# Fitting a minibinder to an ACB domain

The starting design is an 89-residue helical minibinder that lays its first two helices against its target, an ACB domain-containing protein.

Starting design: SGLDPEEFERFILPGFEEEQKRYRAIIKAMYPEILRLRDIARARVAAAPTPEEEALLTRLEDLTEGKDPGLNVETWEKLIALAREVLGQ

Target: MGLKEDFDKAAEEAKALPDNTSNDDKLSLYGLFKQATVGDNTTSRPGIFEPKGKAKWDAWDKEKGKSKEEAMQAYIDLVQSLKAKYGA

The two are predicted to dock like this:
């Protein structure tokens, strides 16, 4: 009931994270967002000439197996943790 | 949710497409040397392998098969230097 609303709020709060938020943290948010909104990654891993595409794919694939609800909660928790880490 | 997945991606991973283009050019420049060293390593391992040559070949094959998530040009340069040292190249 409130989980989806909390997830939407966390997605908006992520916009307030500073530009110097690490790429690892940004990829973690991306992976959980994809798992929460799309579900399990069923796509092919990008090749050697697409290292940024591989990083995105790996971040999403790491969350495979989480239900969408589990990914929403993990996303919410990560945003709160990053807000504390970066003072947002 | 209020965010389109494509919009969220551009927001949270700004510059990834531009960096992808730059890294692709750099990888294309280094890739022929990686292939040359891999072929030499394959020949060495097929004939009379050492543990160092076997480990090197595994690394080179993982890279050329897209298994290595190496996003760093420095890592590629270090791998080339290591391969040259191990293979006497």
């Amino acid at each position: 009931m409130g989980l989806k609303e909390d997830f939407d709020k966390a997605a908006e709060e992520a916009k307030a994270l500073p530009d110097n938020t690490s790429n690892d943290d940004k990829l973690s948010l991306y992976g959980l967002f994809k798992q929460a909104t799309v579900g399990d990654n069923t796509t092919s891993r990008p090749g050697i000439f697409e290292p940024k595409g591989k990083a995105k794919w790996d971040a999403w694939d790491k969350e495979k197996g989480k239900s969408k609800e589990e990914a929403m909660q993990a996303y919410i928790d990560l945003v709160q943790s990053l807000k504390a880490k970066y003072g947002a | 949710s209020g965010l389109d997945p494509e919009e969220f991606e551009r927001f949270i991973l700004p510059g990834f497409e531009e960096e992808q283009k730059r890294y692709r050019a750099i990888i294309k420049a280094m890739y022929p040397e990686i292939l040359r060293l891999r072929d030499i390593a394959r020949a060495r391992v097929a004939a009379a392998p050492t543990p160092e040559e076997e480990a090197l070949l595994t690394r080179l094959e993982d890279l050329t098969e897209g298994k290595d998530p190496g996003l760093n040009v420095e890592t590629w340069e270090k791998l080339i230097a290591l391969a040259r040292e191990v293979l006497g190249q």

Every structure and binding outcome here is computed rather than measured.

In and just after helix 1, binder Phe8, Ile12 and Leu13 cover a patch that includes target Leu27, Leu29, Tyr30 and Phe33. Helix 2 runs past target Lys52 to the loop carrying target Ile48 and Phe49. Each variant is compared with the template, the best design so far. Residues are the binder's unless marked as the target's.

## Gln20Arg/Ile27Leu

Q: If Gln20Arg/Ile27Leu goes into the binder, is the complex more or less stable?

A: Less stable, by prediction, so the template stays. Gln20 hydrogen-bonds to the backbone of target Phe49, Lys52 and Gly53, while Ile27 rests on target Phe49 and Pro51. The variant cannot be placed reliably, so its contacts offer no explanation.

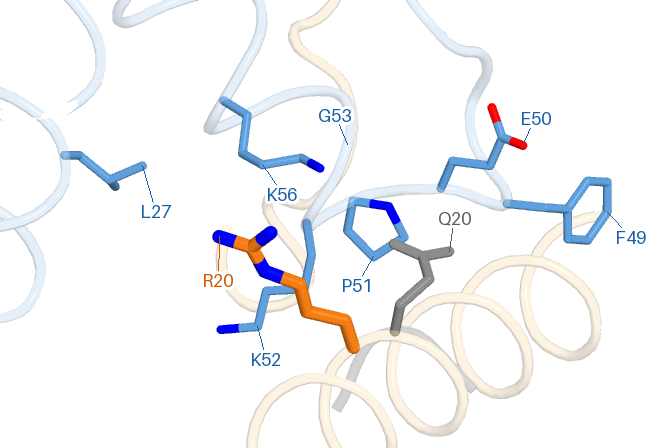
Gln20Arg, overlaid on the template's pose near target Phe49, Lys52 and Gly53, with the old side chain gray, the new one orange and target residues blue. These views use one predicted model apiece and draw its polar contacts as dashes; the discussion ignores those that don't recur across predictions.

## Phe8His

Q: Does Phe8His impair binding?

A: No, it improves predicted binding and joins the template. Phe8 lies against target Leu29, Phe33 and Tyr75. Histidine keeps the aromatic contacts and adds a hydrogen bond to target Tyr75. That bond, which a phenylalanine ring cannot supply, probably explains the gain.

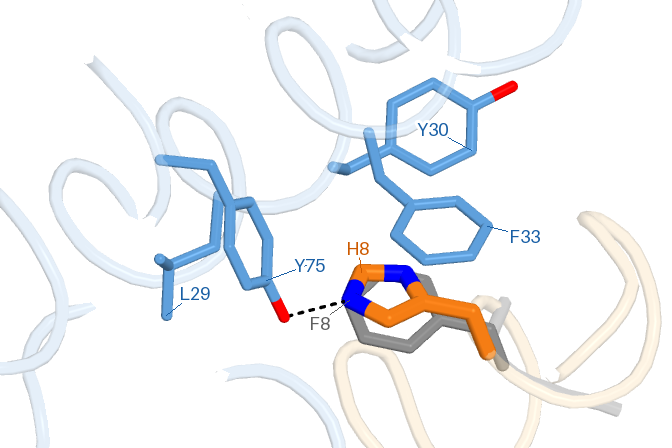
Phe8His beside target Leu29, Phe33 and Tyr75.

## Phe16Trp/Tyr23Glu

Q: How does Phe16Trp/Tyr23Glu bind compared with the template?

A: It is predicted to bind more tightly, and both mutations carry forward. The larger Trp16 keeps phenylalanine's contacts and also reaches target Asn23. Glu23 sits against target Pro51 and Lys52 as tyrosine does, adding a salt bridge to that lysine. Either change could be responsible.

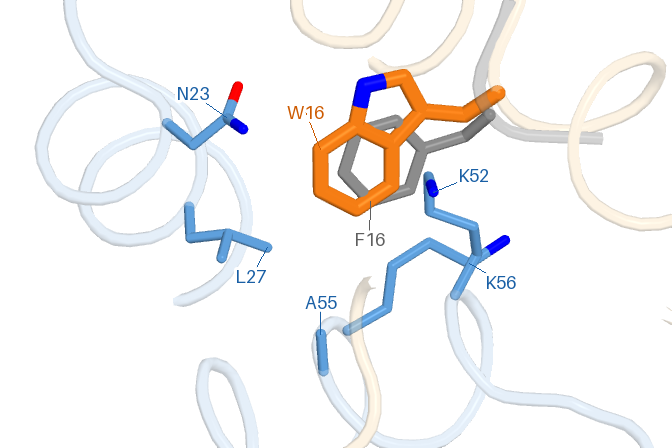
Phe16Trp among target Asn23, Leu27, Lys52 and Lys56.

## Leu3Val/Lys28Gly

Q: Is Leu3Val/Lys28Gly positive, negative or null for affinity?

A: Null, the prediction suggests, and neither mutation is kept. Val3 settles onto target Ala11 and Phe33, which leucine only grazes, while Gly28 gives up most of lysine's contact with target Phe49. These changes may be minor, or may cancel.

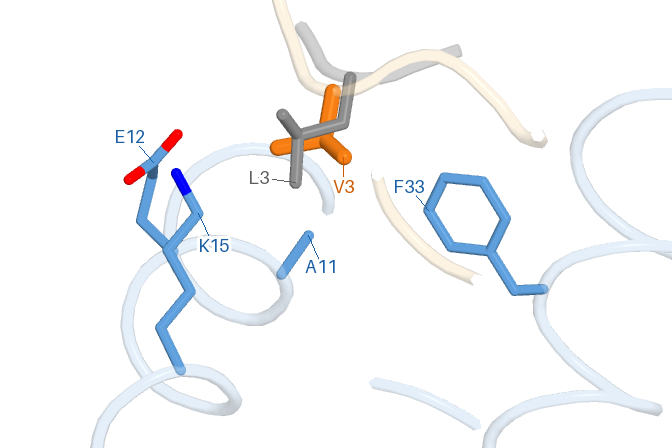
Leu3Val near target Ala11, Lys15 and Phe33.

## Leu13Gln

Q: Does Leu13Gln weaken binding?

A: Yes, predicted binding is far weaker, so leucine stays. Leu13 nestles among target Lys26, Leu27, Tyr30 and Lys56, all of which glutamine merely brushes. Lysines have long hydrocarbon stems, so this site is probably greasier than its charges suggest and a poor home for an amide.

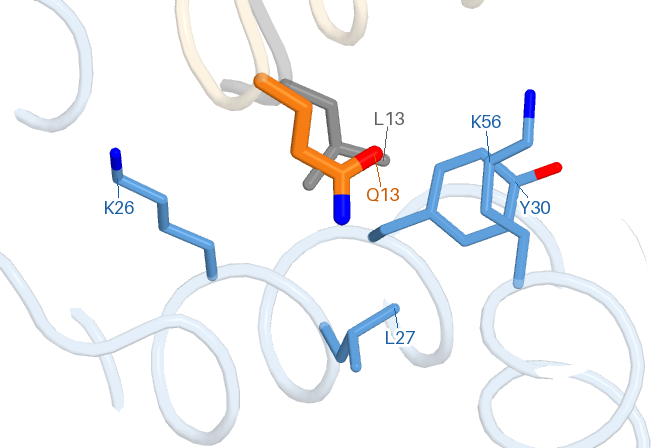
Leu13Gln among target Lys26, Leu27, Tyr30 and Lys56.

## Phe11Ile/Leu63Met

Q: How does Phe11Ile/Leu63Met affect the bound state?

A: Its modelled stability is about the same, and the template stands. Ile11 keeps phenylalanine's contact with target Lys15 but loses target Ala14, which Ile12 picks up, perhaps in compensation. Position 63 only skims target Ile48 with either side chain.

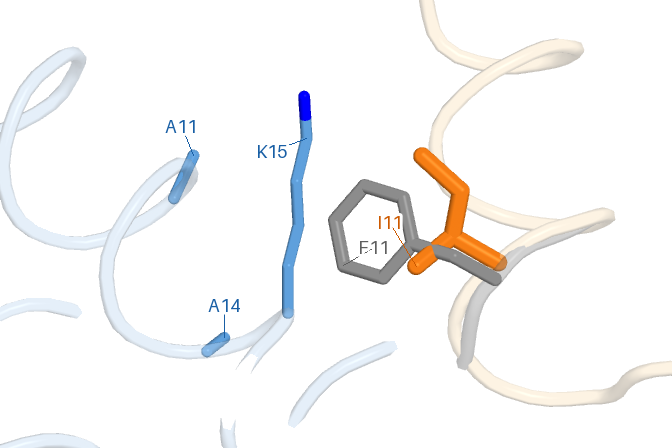
Phe11Ile beside target Ala11, Ala14 and Lys15.

## Asp4Lys/Phe11Asn

Q: With Asp4Lys/Phe11Asn in the binder, is the complex more or less stable?

A: About equally stable in the model, so neither is adopted. Position 4 hardly meets target Phe33, whichever charge it carries. Asn11 still touches target Lys15, and Ile12 again takes over target Ala14, suggesting that position 11 does not need a ring.

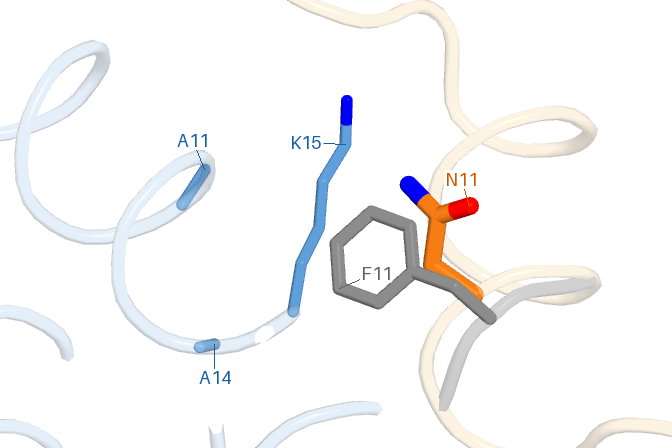
Phe11Asn beside target Ala11, Ala14 and Lys15.

## Leu13Ile/Leu63Phe

Q: Does Leu13Ile/Leu63Phe impair binding?

A: No, predicted binding is left intact, and the template is unchanged. Ile13 loses target Lys26 and Leu27 but holds target Tyr30 and Lys56, while Phe63 stays at the fringe of target Ile48. Given the glutamine result, hydrophobic character seems to matter more than exact shape at position 13.

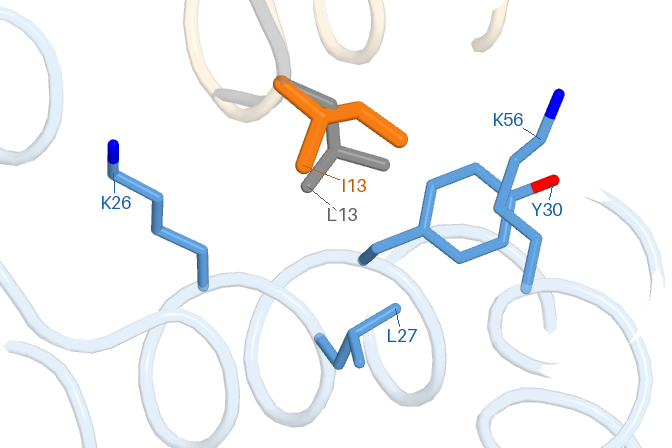
Leu13Ile among target Lys26, Leu27, Tyr30 and Lys56.

## His8Met/Ile12Glu

Q: How does His8Met/Ile12Glu bind relative to the template?

A: Far more weakly, by prediction, and it is dropped. In the template, His8 hydrogen-bonds to target Tyr75 and Ile12 lies on target Lys26 and Leu29. The variant has no trustworthy placement. Losing that bond and putting a charge beside leucine are both plausible costs, but they cannot be separated.

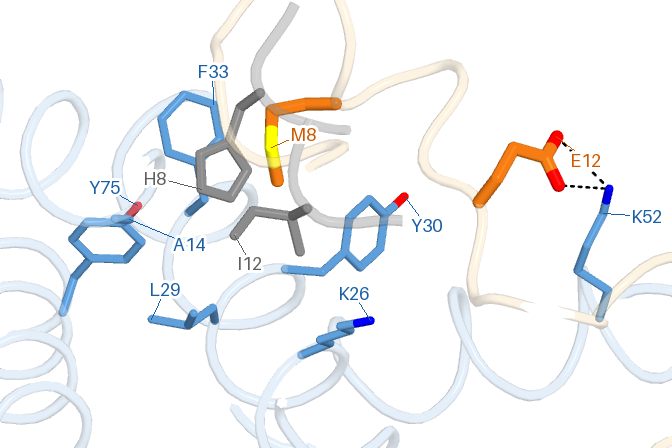
His8Met/Ile12Glu near target Lys26, Leu29, Phe33 and Tyr75.

## Asp4Thr/Ile27Phe

Q: Does Asp4Thr/Ile27Phe rate as positive, negative or null for affinity?

A: Positive, as computed, and both enter the template. Thr4, like aspartate, scarcely reaches target Phe33. Phe27 replaces isoleucine against target Phe49 and Pro51, both good partners for an aromatic ring.

Nearby, Arg24 gains a salt bridge to target Glu50, and Pro69 and Leu71 meet target Pro51 and Lys52, although Glu23 and Asp68 lose contacts. Phe27 looks the likelier cause, but the pairing leaves that unproven.

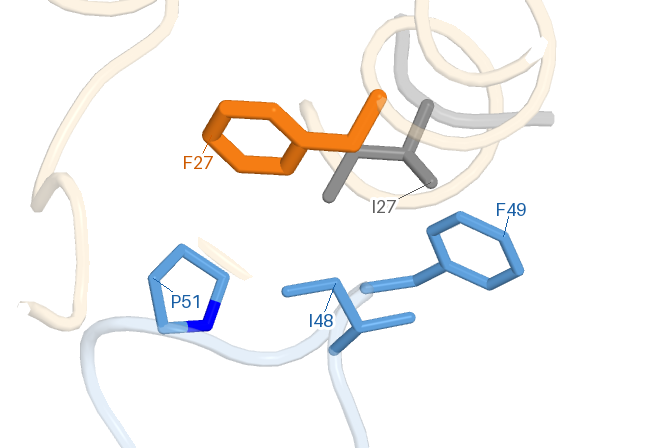
Ile27Phe beside target Ile48, Phe49 and Pro51.

## Pro5Asp/Ile12Phe

Q: Does Pro5Asp/Ile12Phe weaken binding?

A: No, predicted binding looks unaffected, and the template stays. Asp5 trades proline's contact with target Phe33 for a salt bridge to target Lys34 and a hydrogen bond to target Thr37. Phe12 keeps target Leu29 but shifts from target Lys26 and Tyr30 to target Ala14 and Lys15. Gains and losses may balance.

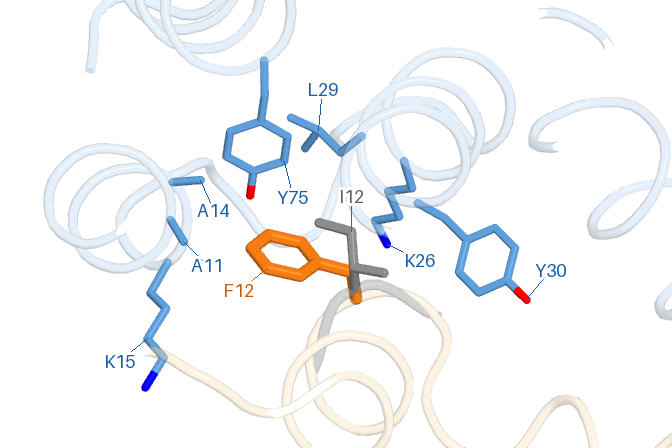
Ile12Phe among target Ala14, Lys15, Lys26, Leu29 and Tyr30.

## Glu9Gly/Lys28Gly

Q: What does Glu9Gly/Lys28Gly do to the bound state?

A: It is strongly destabilised in the model, and the variant is set aside. Gly9 loses glutamate's salt bridge to target Lys56 and most of its contact with target Tyr30, while Gly28 lets go of target Phe49. Lys28Gly is tolerated in an earlier pairing, which points toward position 9, though glycines may also loosen both helices.

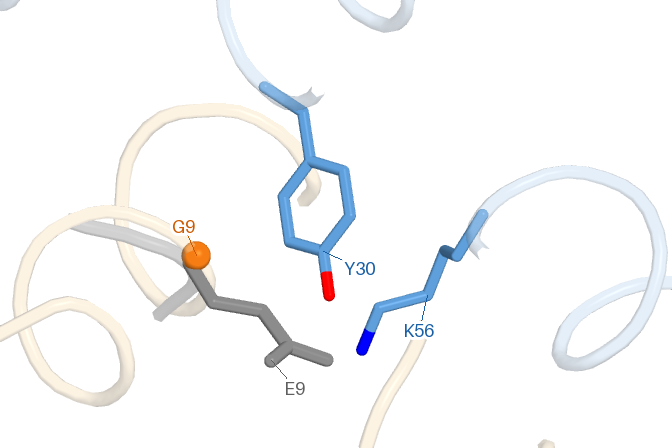
Glu9Gly beside target Tyr30 and Lys56.

## Phe11Asp/Leu63Met

Q: If the binder takes Phe11Asp/Leu63Met, is the complex more or less stable?

A: It is expected to be about equally stable, so neither is kept. Asp11 forms a salt bridge with target Lys15 and leaves target Ala14 to Ile12, while Met63 eases away from target Ile48. The new charge pair brings no evident net benefit.

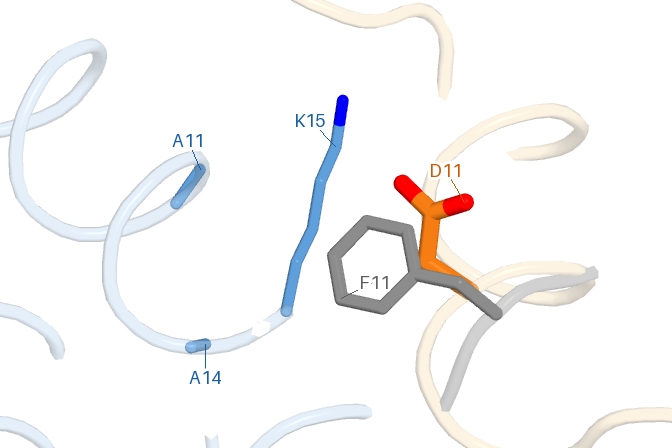
Phe11Asp beside target Ala11, Ala14 and Lys15.

## Gln20Asp/Leu71Ala

Q: Does Gln20Asp/Leu71Ala impair binding?

A: Yes, predicted binding is impaired, and the template holds. Asp20 preserves glutamine's hydrogen bonds to the target backbone but puts a negative charge beside target Glu50. Ala71 touches target Pro51, giving up leucine's packing and backbone hydrogen bond with target Lys52. Glu23 also loses its salt bridge to that lysine. Either mutation could be at fault.

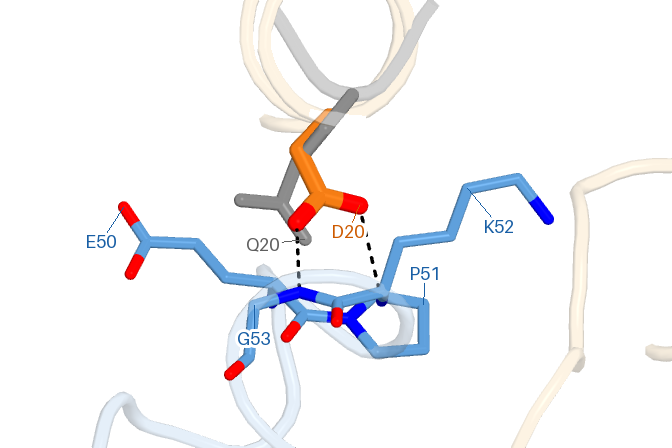
Gln20Asp near target Glu50, Lys52 and Gly53.

## Arg24Val/Lys28Ser

Q: How does Arg24Val/Lys28Ser compare with the template in binding?

A: It is predicted to bind more weakly and is not kept. Valine loses arginine's salt bridge to target Glu50 and most of its contact with target Phe49. Ser28 still touches that ring, as lysine does, so position 24 is the more probable source of the loss.

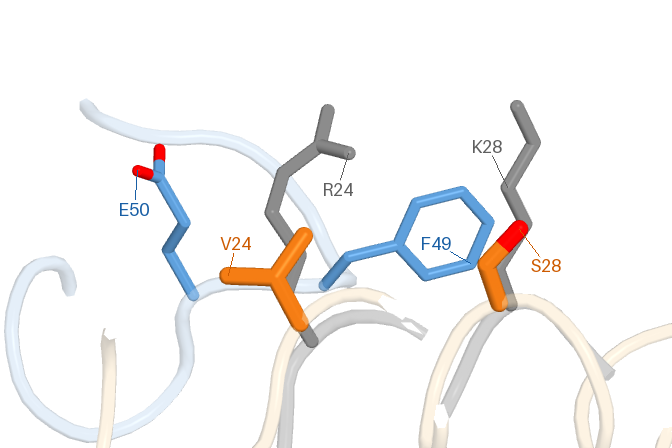
Arg24Val/Lys28Ser beside target Phe49 and Glu50.

## Gln20Arg/Phe27Leu

Q: Is Gln20Arg/Phe27Leu positive, negative or null for affinity?

A: Negative, by prediction, so the template remains. Arg20 loses glutamine's hydrogen bonds to the backbone of target Lys52 and Gly53 and only grazes target Glu50. Leu27 still meets target Phe49 and Pro51. Arginine may be too long for its site, though removing the ring at position 27 could also contribute.

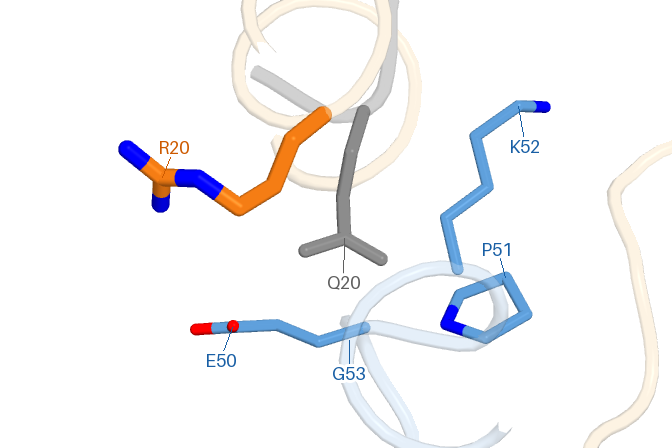
Gln20Arg near target Glu50, Lys52 and Gly53.

## Gln20Lys/Leu71Ile

Q: Does Gln20Lys/Leu71Ile weaken binding?

A: Yes, computed binding falls sharply, and neither is adopted. Lys20 forfeits the backbone hydrogen bonds and sits close to target Lys56, where the like charges probably repel. Ile71 shifts from target Lys52 to target Phe49, and Glu23 loses its salt bridge, so the damage may be shared.

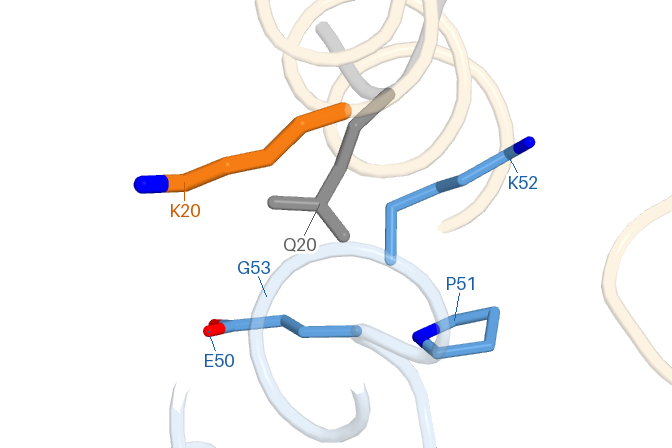
Gln20Lys near target Glu50, Lys52 and Gly53.

## Asp4Thr/Phe8His/Phe16Trp/Tyr23Glu/Ile27Phe

The best design overall carries these five mutations and is predicted to bind far better than the start, with a confidently modelled interface.

Final design: SGLTPEEHERFILPGWEEEQKRERAIFKAMYPEILRLRDIARARVAAAPTPEEEALLTRLEDLTEGKDPGLNVETWEKLIALAREVLGQ

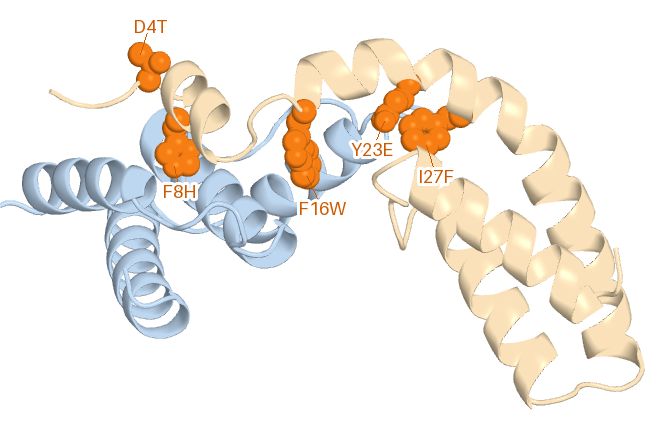
The final complex, with the target pale blue, the binder pale orange and the side chains that differ from the start as orange spheres.

## What this target wants from a binder

Around helix 1, the predictions favor histidine at position 8, hydrogen-bonding to target Tyr75, and leucine or isoleucine at 13, against target Tyr30 and Lys56. These positions have the cleanest evidence, since each is mutated alone. Paired mutations suggest keeping glutamate at 9 for target Lys56 and a hydrophobic residue at 12 for target Leu29.

Along helix 2, also judging from pairs, they favor tryptophan at 16, glutamine at 20 to bond with the target backbone, and phenylalanine at 27 against target Phe49 and Pro51. Glu23 and Arg24 complement the charges of target Lys52 and Glu50, with Leu71 supporting that lysine from a binder loop.

Positions 3, 4, 5, 11 and 63 look permissive. The predictions argue against polar replacements at 12 or 13, a charge of either sign at 20, and trimming away the salt bridges at 9 or 24.